Engineer: The target is ubiquitin-fold modifier 1 from Giardia: MISQTIPVSDELKEAYLAQKRMIQVKIYKGFDPFYTYHVFNIPEASSTEKVIRLAARAFEIPQLEAVLINSTGDAIVPCQTILDTCRRFGTTLTVAHLKPIIPVVENYEVQAA

The starting binder is an antibody Fv: VH: QVQLQESGPGLVKPSETLSLTCTVSGFSLINSGIHWVRQAPGKGLEWLGVIFYNGNAYYNTPFTSRLTISVDTSKNQFSLKLSSVTAADTAVYYCARDNPPTIDHWGQGTLVTVSS VL: EIVLTQSPDFQSVTPKEKVTITCRASQSVSDYLHWYQQKPDQSPKLLIKHVSELASGIPSRFSGSGSGTDFTLTINSLEAEDAATYYCQQSSSLPLTFGQGTKLEIK

The two are predicted to dock like this:
């Protein structure tokens, strides 16, 4: 039996380490007067789409209807990785289930009941 | 820059309906909520309710029968109506922006006096 | 409804001194406790969010601490411009409630 050590390039080492580095993201449930939130500790290379889907599941929001919102209240187009999204928009975010804009003033109390 | 401006009549007669508007600018309305808070002269702050841009509204319990909070997205305006007012409703009324987990920007406030 | 009780109601303070204001909740609010400053004839201004996070533009002489039911706002070296009424506020449950306020005056 012959045992051999295979060299690992610097690029492969860095890719492996990047997948092990974790990022903490706090995500609030949007349009929620109770300020429900979850803290996600995930690999920083994870896709932002995966994080949105995890938050949507936690908040019982349909995943395809979830919108990511930054700390100043703007809906954002997320970056591919959660690391890049957090670098641009911060580590505290909101995921919301947006309804269509209501074109006429109405009392929404009926809908919330 | 975030701006909120309350407006409405300064004097309302007892038993009538108090109507206020809050005009907002400088932030994306589609993602926001607006709180209404009042302060009787020389007294503390009392939370009245919140409405989110999706139209969901939540009211403080004593006001559920008299208070209506609404939004007109075409005018960037939020409205408050408080029916059957008494002298106890005399206060400065504020609208303020929801920014989880707090209320981060307040309007200047408008005084409403209930007097015959 | 969660009642927030502040202490003291009123305090007259010499500039440069340390000021401590407490807020006690009738039940746990976890870390959903915030502080506001209201100067005479002005609207409230967010001072500290989430127990200890300074709001944008707030001087570092302000700090907050506590958890659960007992919270403290500290002003390490009082300045004349800090004369105001201070309110704690909880967002753990509806209705949102404020403390009764603590008025600070300068000697």
């Amino acid at each position: 039996m012959i045992s051999q050590t295979i060299p690992v390039s610097d690029e492969l080492k860095e890719a492996y380490l990047a997948q092990k580095r974790m990022i903490q993201v706090k995500i609030y449930k949007g349009f929620d007067p109770f300020y429900t939130y979850h803290v996600f500790n995930i690999p920083e290379a994870s896709s932002t789409e995966k994080v949105i889907r995890l938050a949507a599941r936690a908040f019982e929001i349909p995943q395809l209807e979830a919108v990511l919102i930054n700390s100043t209240g703007d809906a954002i187009v997320p970056c591919q990785t959660i690391l890049d999204t957090c670098r641009r928009f911060g580590t505290t975010l909101t995921v919301a289930h947006l309804k269509p804009i209501i074109p006429v003033v109405e009392n929404y109390e009926v809908q919330a009941a | 820059q975030v701006q909120l401006q309350e407006s409405g009549p300064g004097l309302v007669k007892p038993s009538e309906t108090l109507s206020l508007t809050c005009t907002v600018s400088g932030f994306s309305l589609i993602n926001s909520g607006i709180h209404w808070v009042r302060q009787a002269p020389g007294k503390g702050l009392e939370w009245l309710g919140v409405i989110f841009y999706n139209g969901n509204a939540y009211y403080n319990t004593p006001f559920t029968s008299r208070l209506t909070i609404s939004v007109d997205t075409s005018k960037n305006q939020f409205s408050l109506k408080l029916s059957s007012v008494t002298a106890a409703d005399t206060a400065v009324y504020y609208c303020a922006r929801d920014n989880p987990p707090t209320i981060d920007h307040w309007g200047q406030g408008t005084l409403v006096t209930v007097s015959s | 409804e969660i009642v927030l009780t502040q202490s003291p109601d009123f305090q007259s303070v010499t500039p440069k001194e340390k000021v401590t204001i407490t807020c006690r909740a009738s039940q746990s609010v976890s870390d959903y406790l915030h502080w506001y400053q209201q100067k005479p004839d002005q609207s409230p201004k967010l001072l500290i969010k989430h127990v200890s996070e300074l709001a944008s533009g707030i001087p570092s002489r302000f700090s907050g601490s506590g958890s659960g039911t007992d919270f403290t706002l500290t002003i390490n070296s009082l300045e004349a411009e800090d004369a105001a009424t201070y309110y704690c506020q909880q967002s753990s449950s509806l209705p949102l409630t404020f403390g009764q306020g603590t008025k600070l005056e300068i000697k």

Where do they meet?

Analyst: Mainly at the target's aromatic loop from Phe31 to Tyr35, flanked by strand residues Tyr28 and Tyr37, and at a second stretch from Ile69 to Asp74. Numbering is sequential along each chain. All structures and outcomes here are computed, not measured.

Engineer: Call the best design so far the template. What do VH Y53T and N54G do to it?

Analyst: Predicted affinity is lower. In CDR-H2, Tyr53 rests against target Ile101 and Asn54 against target Phe31. Smaller residues may cover these nonpolar groups less well, though the mutant's pose is uncertain.

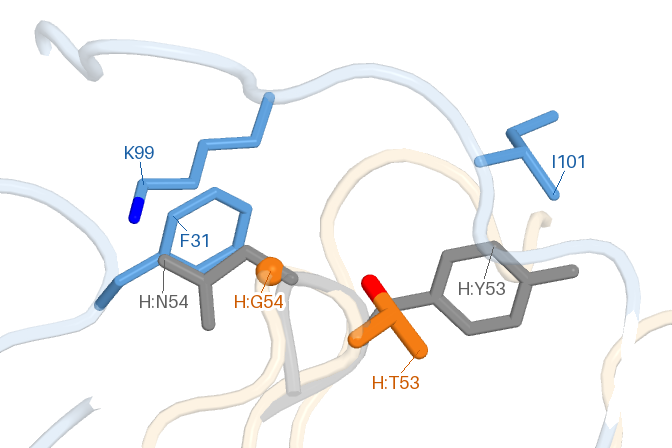
VH N54G and Y53T overlaid on the template's pose near target Phe31, Lys99 and Ile101, with old side chains gray, new ones orange and target residues blue. Dashes in these pictures mark polar contacts in a single prediction; the discussion ignores those that don't recur across predictions.

Engineer: What about VH F52L and Y53F?

Analyst: They are predicted to destabilize the complex. VH Phe52 lies across target Phe31, Asp32 and Pro33, where leucine may not replace a flat ring. VH Tyr53 loses only its hydroxyl, but neither swap is isolated and no reliable pose emerges.

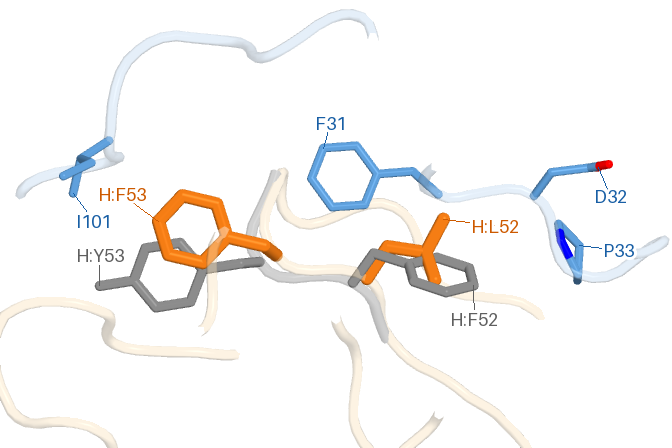
VH F52L and Y53F overlaid on the template's pose near target Phe31, Asp32, Pro33 and Ile101.

Engineer: And VH S28R, Y53E and P101L?

Analyst: This mutant has lower predicted affinity. The original residues touch target Asp74, Ile101 and the Tyr28/Tyr35 pair, respectively. Glutamate seems a poor partner for isoleucine, but the new contacts are unresolved.

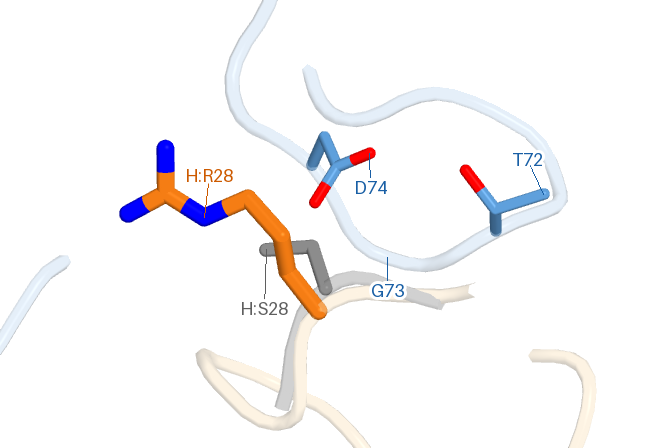
VH S28R with target Thr72, Gly73 and Asp74.

Engineer: How do VL S91M and L94I fare?

Analyst: Predicted affinity is lower. In CDR-L3, Ser91 meets target Tyr35, and Leu94 meets target Pro33 and Phe34. Extra length or altered branching could crowd that loop, though there is no dependable pose to check.

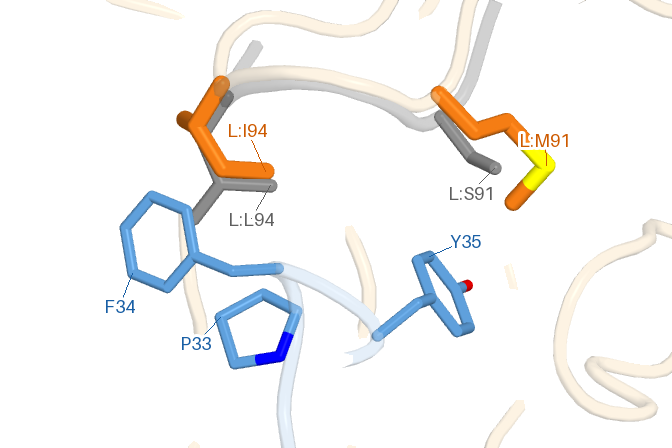
VL L94I and S91M with target Pro33, Phe34 and Tyr35.

Engineer: What of VH S28A with N54L?

Analyst: The pair is predicted to destabilize the complex. Polar side chains beside target Asp74 and Phe31 become nonpolar. Leucine might seem to suit phenylalanine, so the old contacts don't explain this, and the new ones are unclear.

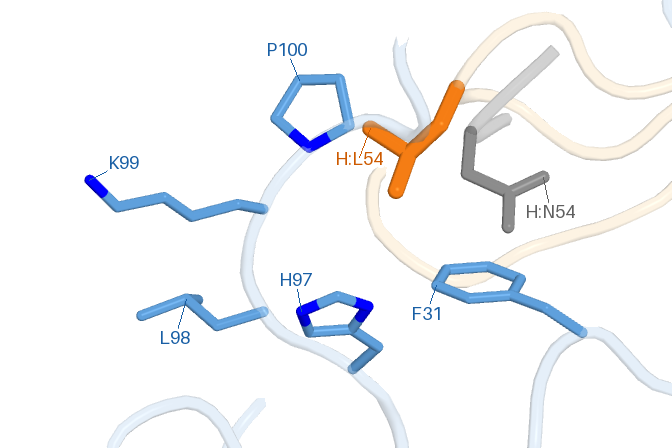
VH N54L with target Phe31 and His97 through Pro100.

Engineer: VH G55L with VL S91D?

Analyst: Predicted affinity comes out lower. VH Gly55 has no steady target contact, while VL Ser91 adjoins target Tyr35. Burying a charge against that ring could be costly, although the mutant cannot be placed with confidence.

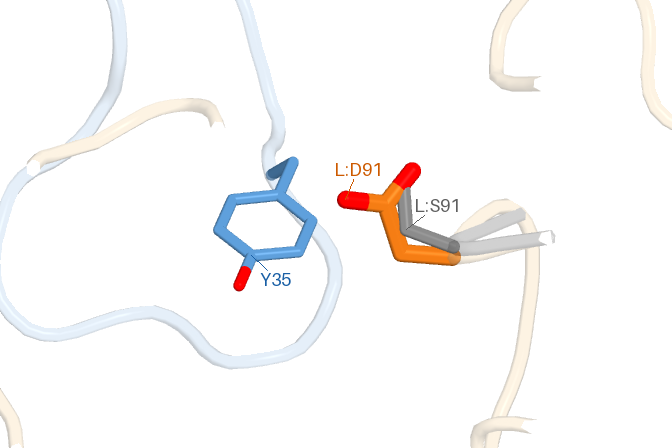
VL S91D overlaid on the template's pose near target Tyr35.

Engineer: What happens with VH N56Y and D98W?

Analyst: They lower the predicted affinity. VH Asn56 has no regular partner, but Asp98 in CDR-H3 touches and hydrogen-bonds to target Tyr35. Tryptophan probably cannot fill that compact, polar role, though its placement is uncertain.

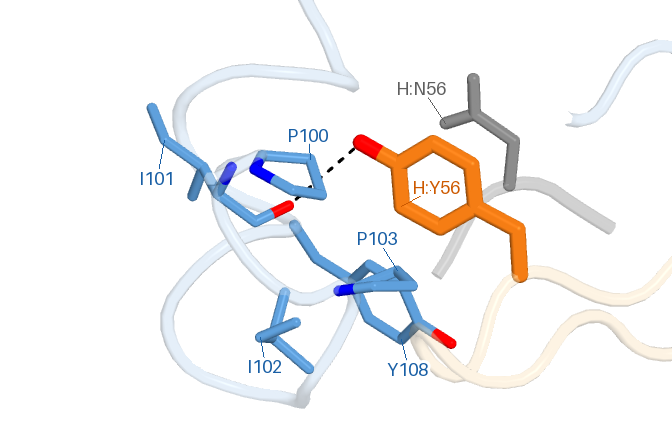
VH N56Y with target Pro100 through Pro103 and Tyr108.

Engineer: And VH P101A with VL Y32R?

Analyst: These swaps are predicted to destabilize the complex. VH Pro101 contacts target Tyr28 and Tyr35. VL Tyr32 nestles against target Tyr35 and Tyr37 and hydrogen-bonds to the former's backbone. Losing its ring may matter, but no clear pose shows what arginine does.

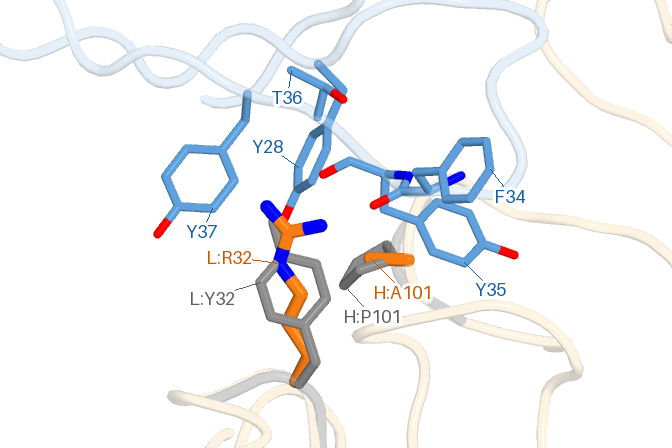
VL Y32R and VH P101A overlaid on the template's pose near target Tyr28 and Phe34 through Tyr37.

Engineer: How about VH N56F, Y58M and D98E?

Analyst: Predicted affinity is lower than the template's. VH Tyr58 gives up its ring beside target Pro33, and lengthening VH Asp98 may misalign its hydrogen bond to target Tyr35. Without a trustworthy pose, both explanations are tentative.

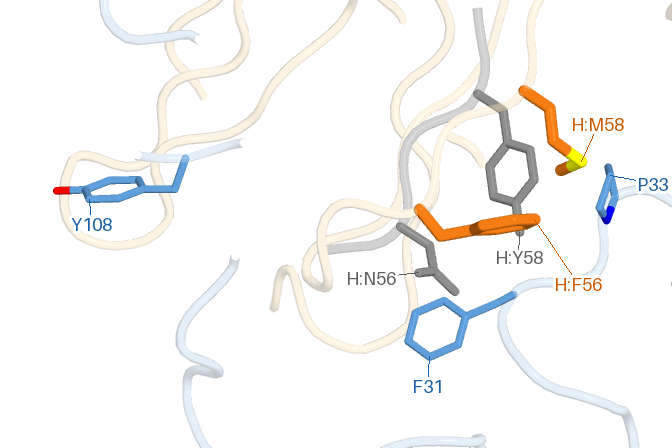
VH Y58M and N56F with target Phe31, Pro33 and Tyr108.

Engineer: VH F52I with VL Y32F?

Analyst: That combination is predicted to destabilize the complex. It removes the VH ring over target Phe31 through Pro33, and the VL hydroxyl that likely bonds to target Tyr35's backbone. Either could matter, and the new arrangement is unresolved.

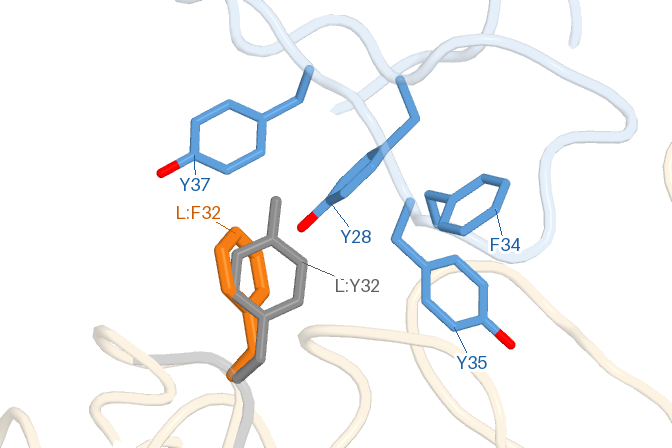
VL Y32F overlaid on the template's pose near target Tyr28, Phe34, Tyr35 and Tyr37.

Engineer: What do VH N99L and VL L94R do?

Analyst: Predicted affinity is higher, and this mutant becomes the template. VH Asn99's hydrogen bond to target Ser71's backbone gives way to leucine resting against target Thr72. VL Arg94 keeps the contact with target Phe34 but not Pro33, and its long, cationic side chain may suit that ring.

As the pose shifts, VH Arg97 bonds to target Thr72's backbone and VH Ser28 leaves target Asp74. Neither swap can take sole credit.

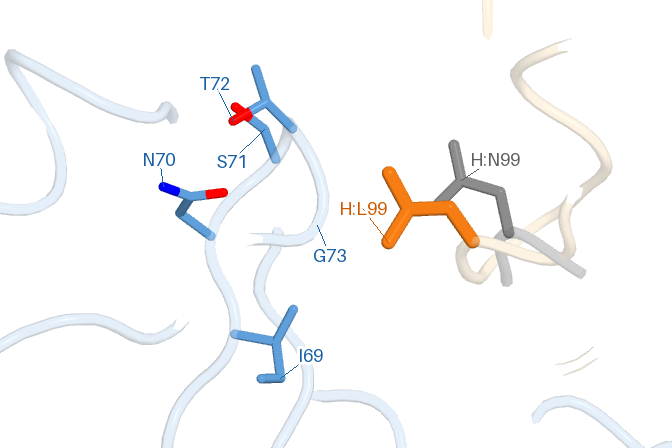
VH N99L with target Ile69 through Gly73.

Engineer: From there, what about VH D98Q and P101A?

Analyst: They are predicted to stabilize the complex, and both carry forward. Gln98 still touches target Tyr35, but its hydrogen bond moves to target Asp32's backbone, perhaps because an amide can donate where a carboxylate only accepts. Ala101 keeps proline's contact with target Tyr28.

The binder shifts, adding a bond from VH Asn31 to target Gly73's backbone. VH Pro100 trades target Tyr28 for Thr94, and VH Thr102 meets target Tyr35, while VH His35 and Arg97 lose their bonds to the target. P101A's earlier loss may therefore reflect its partner swap or the different template.

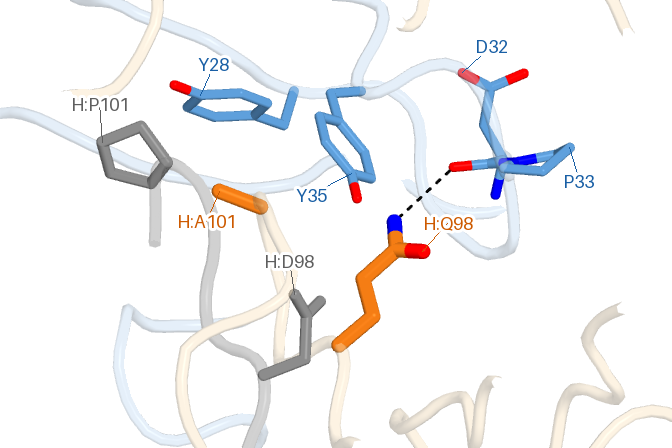
VH D98Q and P101A with target Tyr28, Asp32, Pro33 and Tyr35.

Engineer: And VH L29G, G55A and T102G?

Analyst: Predicted affinity is much higher, making this the template. The swapped residues' contacts explain little. Gly29 grazes target Thr72 and Gly73, where leucine has no steady contact. Ala55 loses a faint touch on target Pro103 and Glu106, and Gly102 only brushes target Tyr35.

The pose moves, however, bringing VH Phe27 onto target Gly73 and Asp74 and VH Ile30 onto target Ile69. VH Asn31's bond to target Gly73 and VH Pro100's contact with target Thr94 disappear. The glycines may let the loops settle differently, but no swap is isolated.

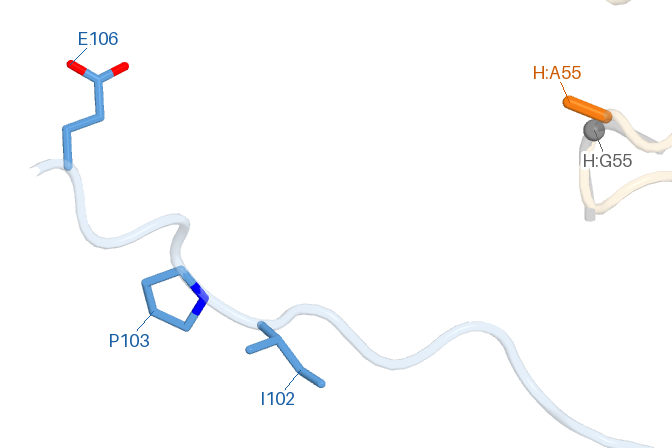
VH G55A with target Ile102, Pro103 and Glu106.

Engineer: How do VH Q98F and VL Y32I fare?

Analyst: They are predicted to destabilize the complex greatly, so the template stays. VH Phe98 touches target Tyr35 but cannot keep the bond to target Asp32. VL Tyr32 spans target Tyr35 through Tyr37 and bonds to the latter's backbone, whereas isoleucine merely skims target Phe34. In the shifted pose, VH Ala101 also loses target Tyr28 and Tyr35, and new CDR-H1 contacts apparently don't compensate.

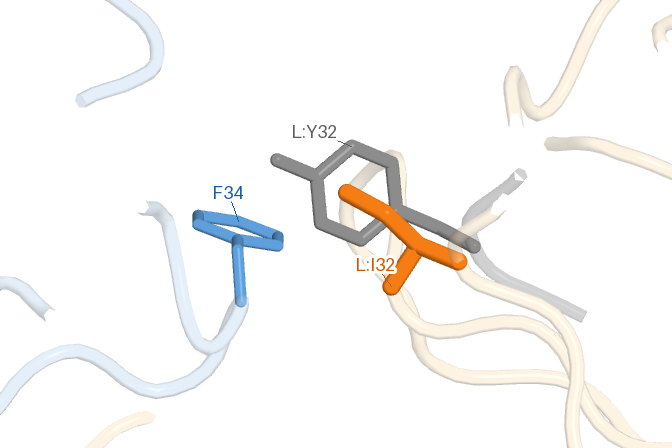
VL Y32I near target Phe34, with the template overlaid on the mutant's pose.

Engineer: What about VH F27I and I30V with VL R94L?

Analyst: Predicted affinity is far lower. VH Ile27 loses the ring's contacts with target Gly73 and Asp74. VH Val30 keeps a backbone bond to target Gly73 but exchanges target Ile69 and Ala75 for Leu98. VL Leu94 regains target Pro33, yet the pose shifts and VL Leu96 leaves target Phe34. Poorer CDR-H1 packing is one plausible cause.

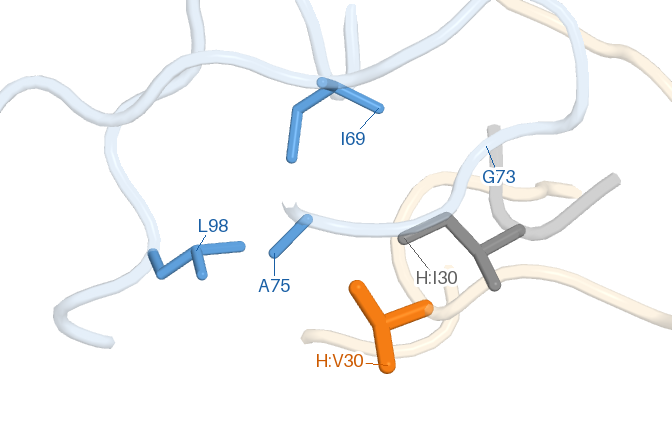
VH I30V with target Ile69, Gly73, Ala75 and Leu98.

Engineer: And VH I30V with N31D?

Analyst: This mutant has much lower predicted affinity. Val30, one carbon shorter, again loses target Ile69 and Ala75. Asp31 keeps target Phe31 and Ile69 and adds bonds to the backbones of target Phe31 and Gly73. Meanwhile, VH Phe27 and Leu99 leave target Gly73, and VH Ala101 leaves target Tyr35. The added hydrogen bonds seem not to repay the lost packing.

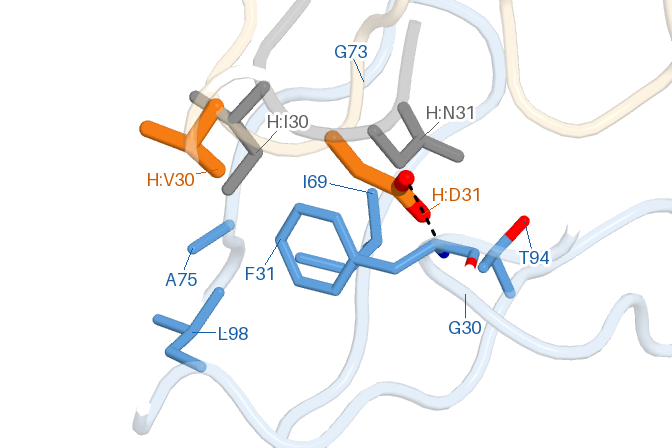
VH N31D and I30V with target residues including Phe31, Ile69, Gly73 and Ala75.

Engineer: Which design is best overall?

Analyst: The template carrying VH L29G, G55A, D98Q, N99L, P101A and T102G with VL L94R. Its predicted affinity is far higher than the starting design's, and its interface is modelled with confidence. Its sequence is: VH: QVQLQESGPGLVKPSETLSLTCTVSGFSGINSGIHWVRQAPGKGLEWLGVIFYNANAYYNTPFTSRLTISVDTSKNQFSLKLSSVTAADTAVYYCARQLPAGIDHWGQGTLVTVSS VL: EIVLTQSPDFQSVTPKEKVTITCRASQSVSDYLHWYQQKPDQSPKLLIKHVSELASGIPSRFSGSGSGTDFTLTINSLEAEDAATYYCQQSSSRPLTFGQGTKLEIK

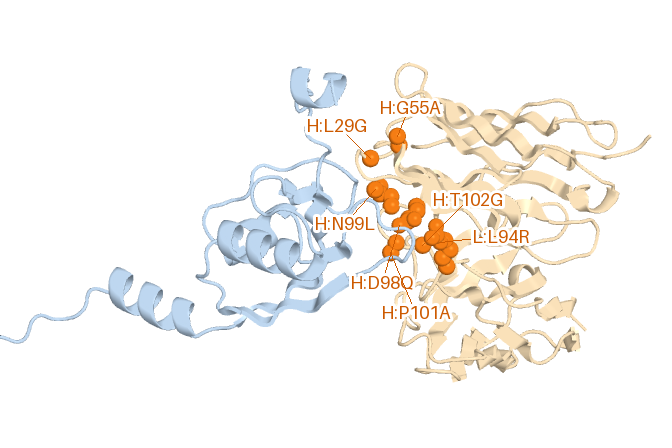
The whole final complex, with the target pale blue, the binder pale orange and side chains that differ from the start as orange spheres.

Engineer: What does this target want from a binder?

Analyst: The predictions favor rings around its aromatic loop: VH Phe52 and Tyr58 at target Pro33, and VL Tyr32 along target Tyr35 through Tyr37. They favor an amide at VH Gln98 for target Asp32's backbone, with small, polar VL Ser91 and long VL Arg94 beside target Phe34. Target Ile69 through Ala75 suits nonpolar VH Phe27, Ile30 and Leu99, perhaps helped by glycines in those binder loops.

Because swaps always come in groups, each preference is an inference. Still, the predictions argue against stripping those rings, shortening VH Ile30, enlarging VL Ser91 or putting a bulky aromatic at VH position 98.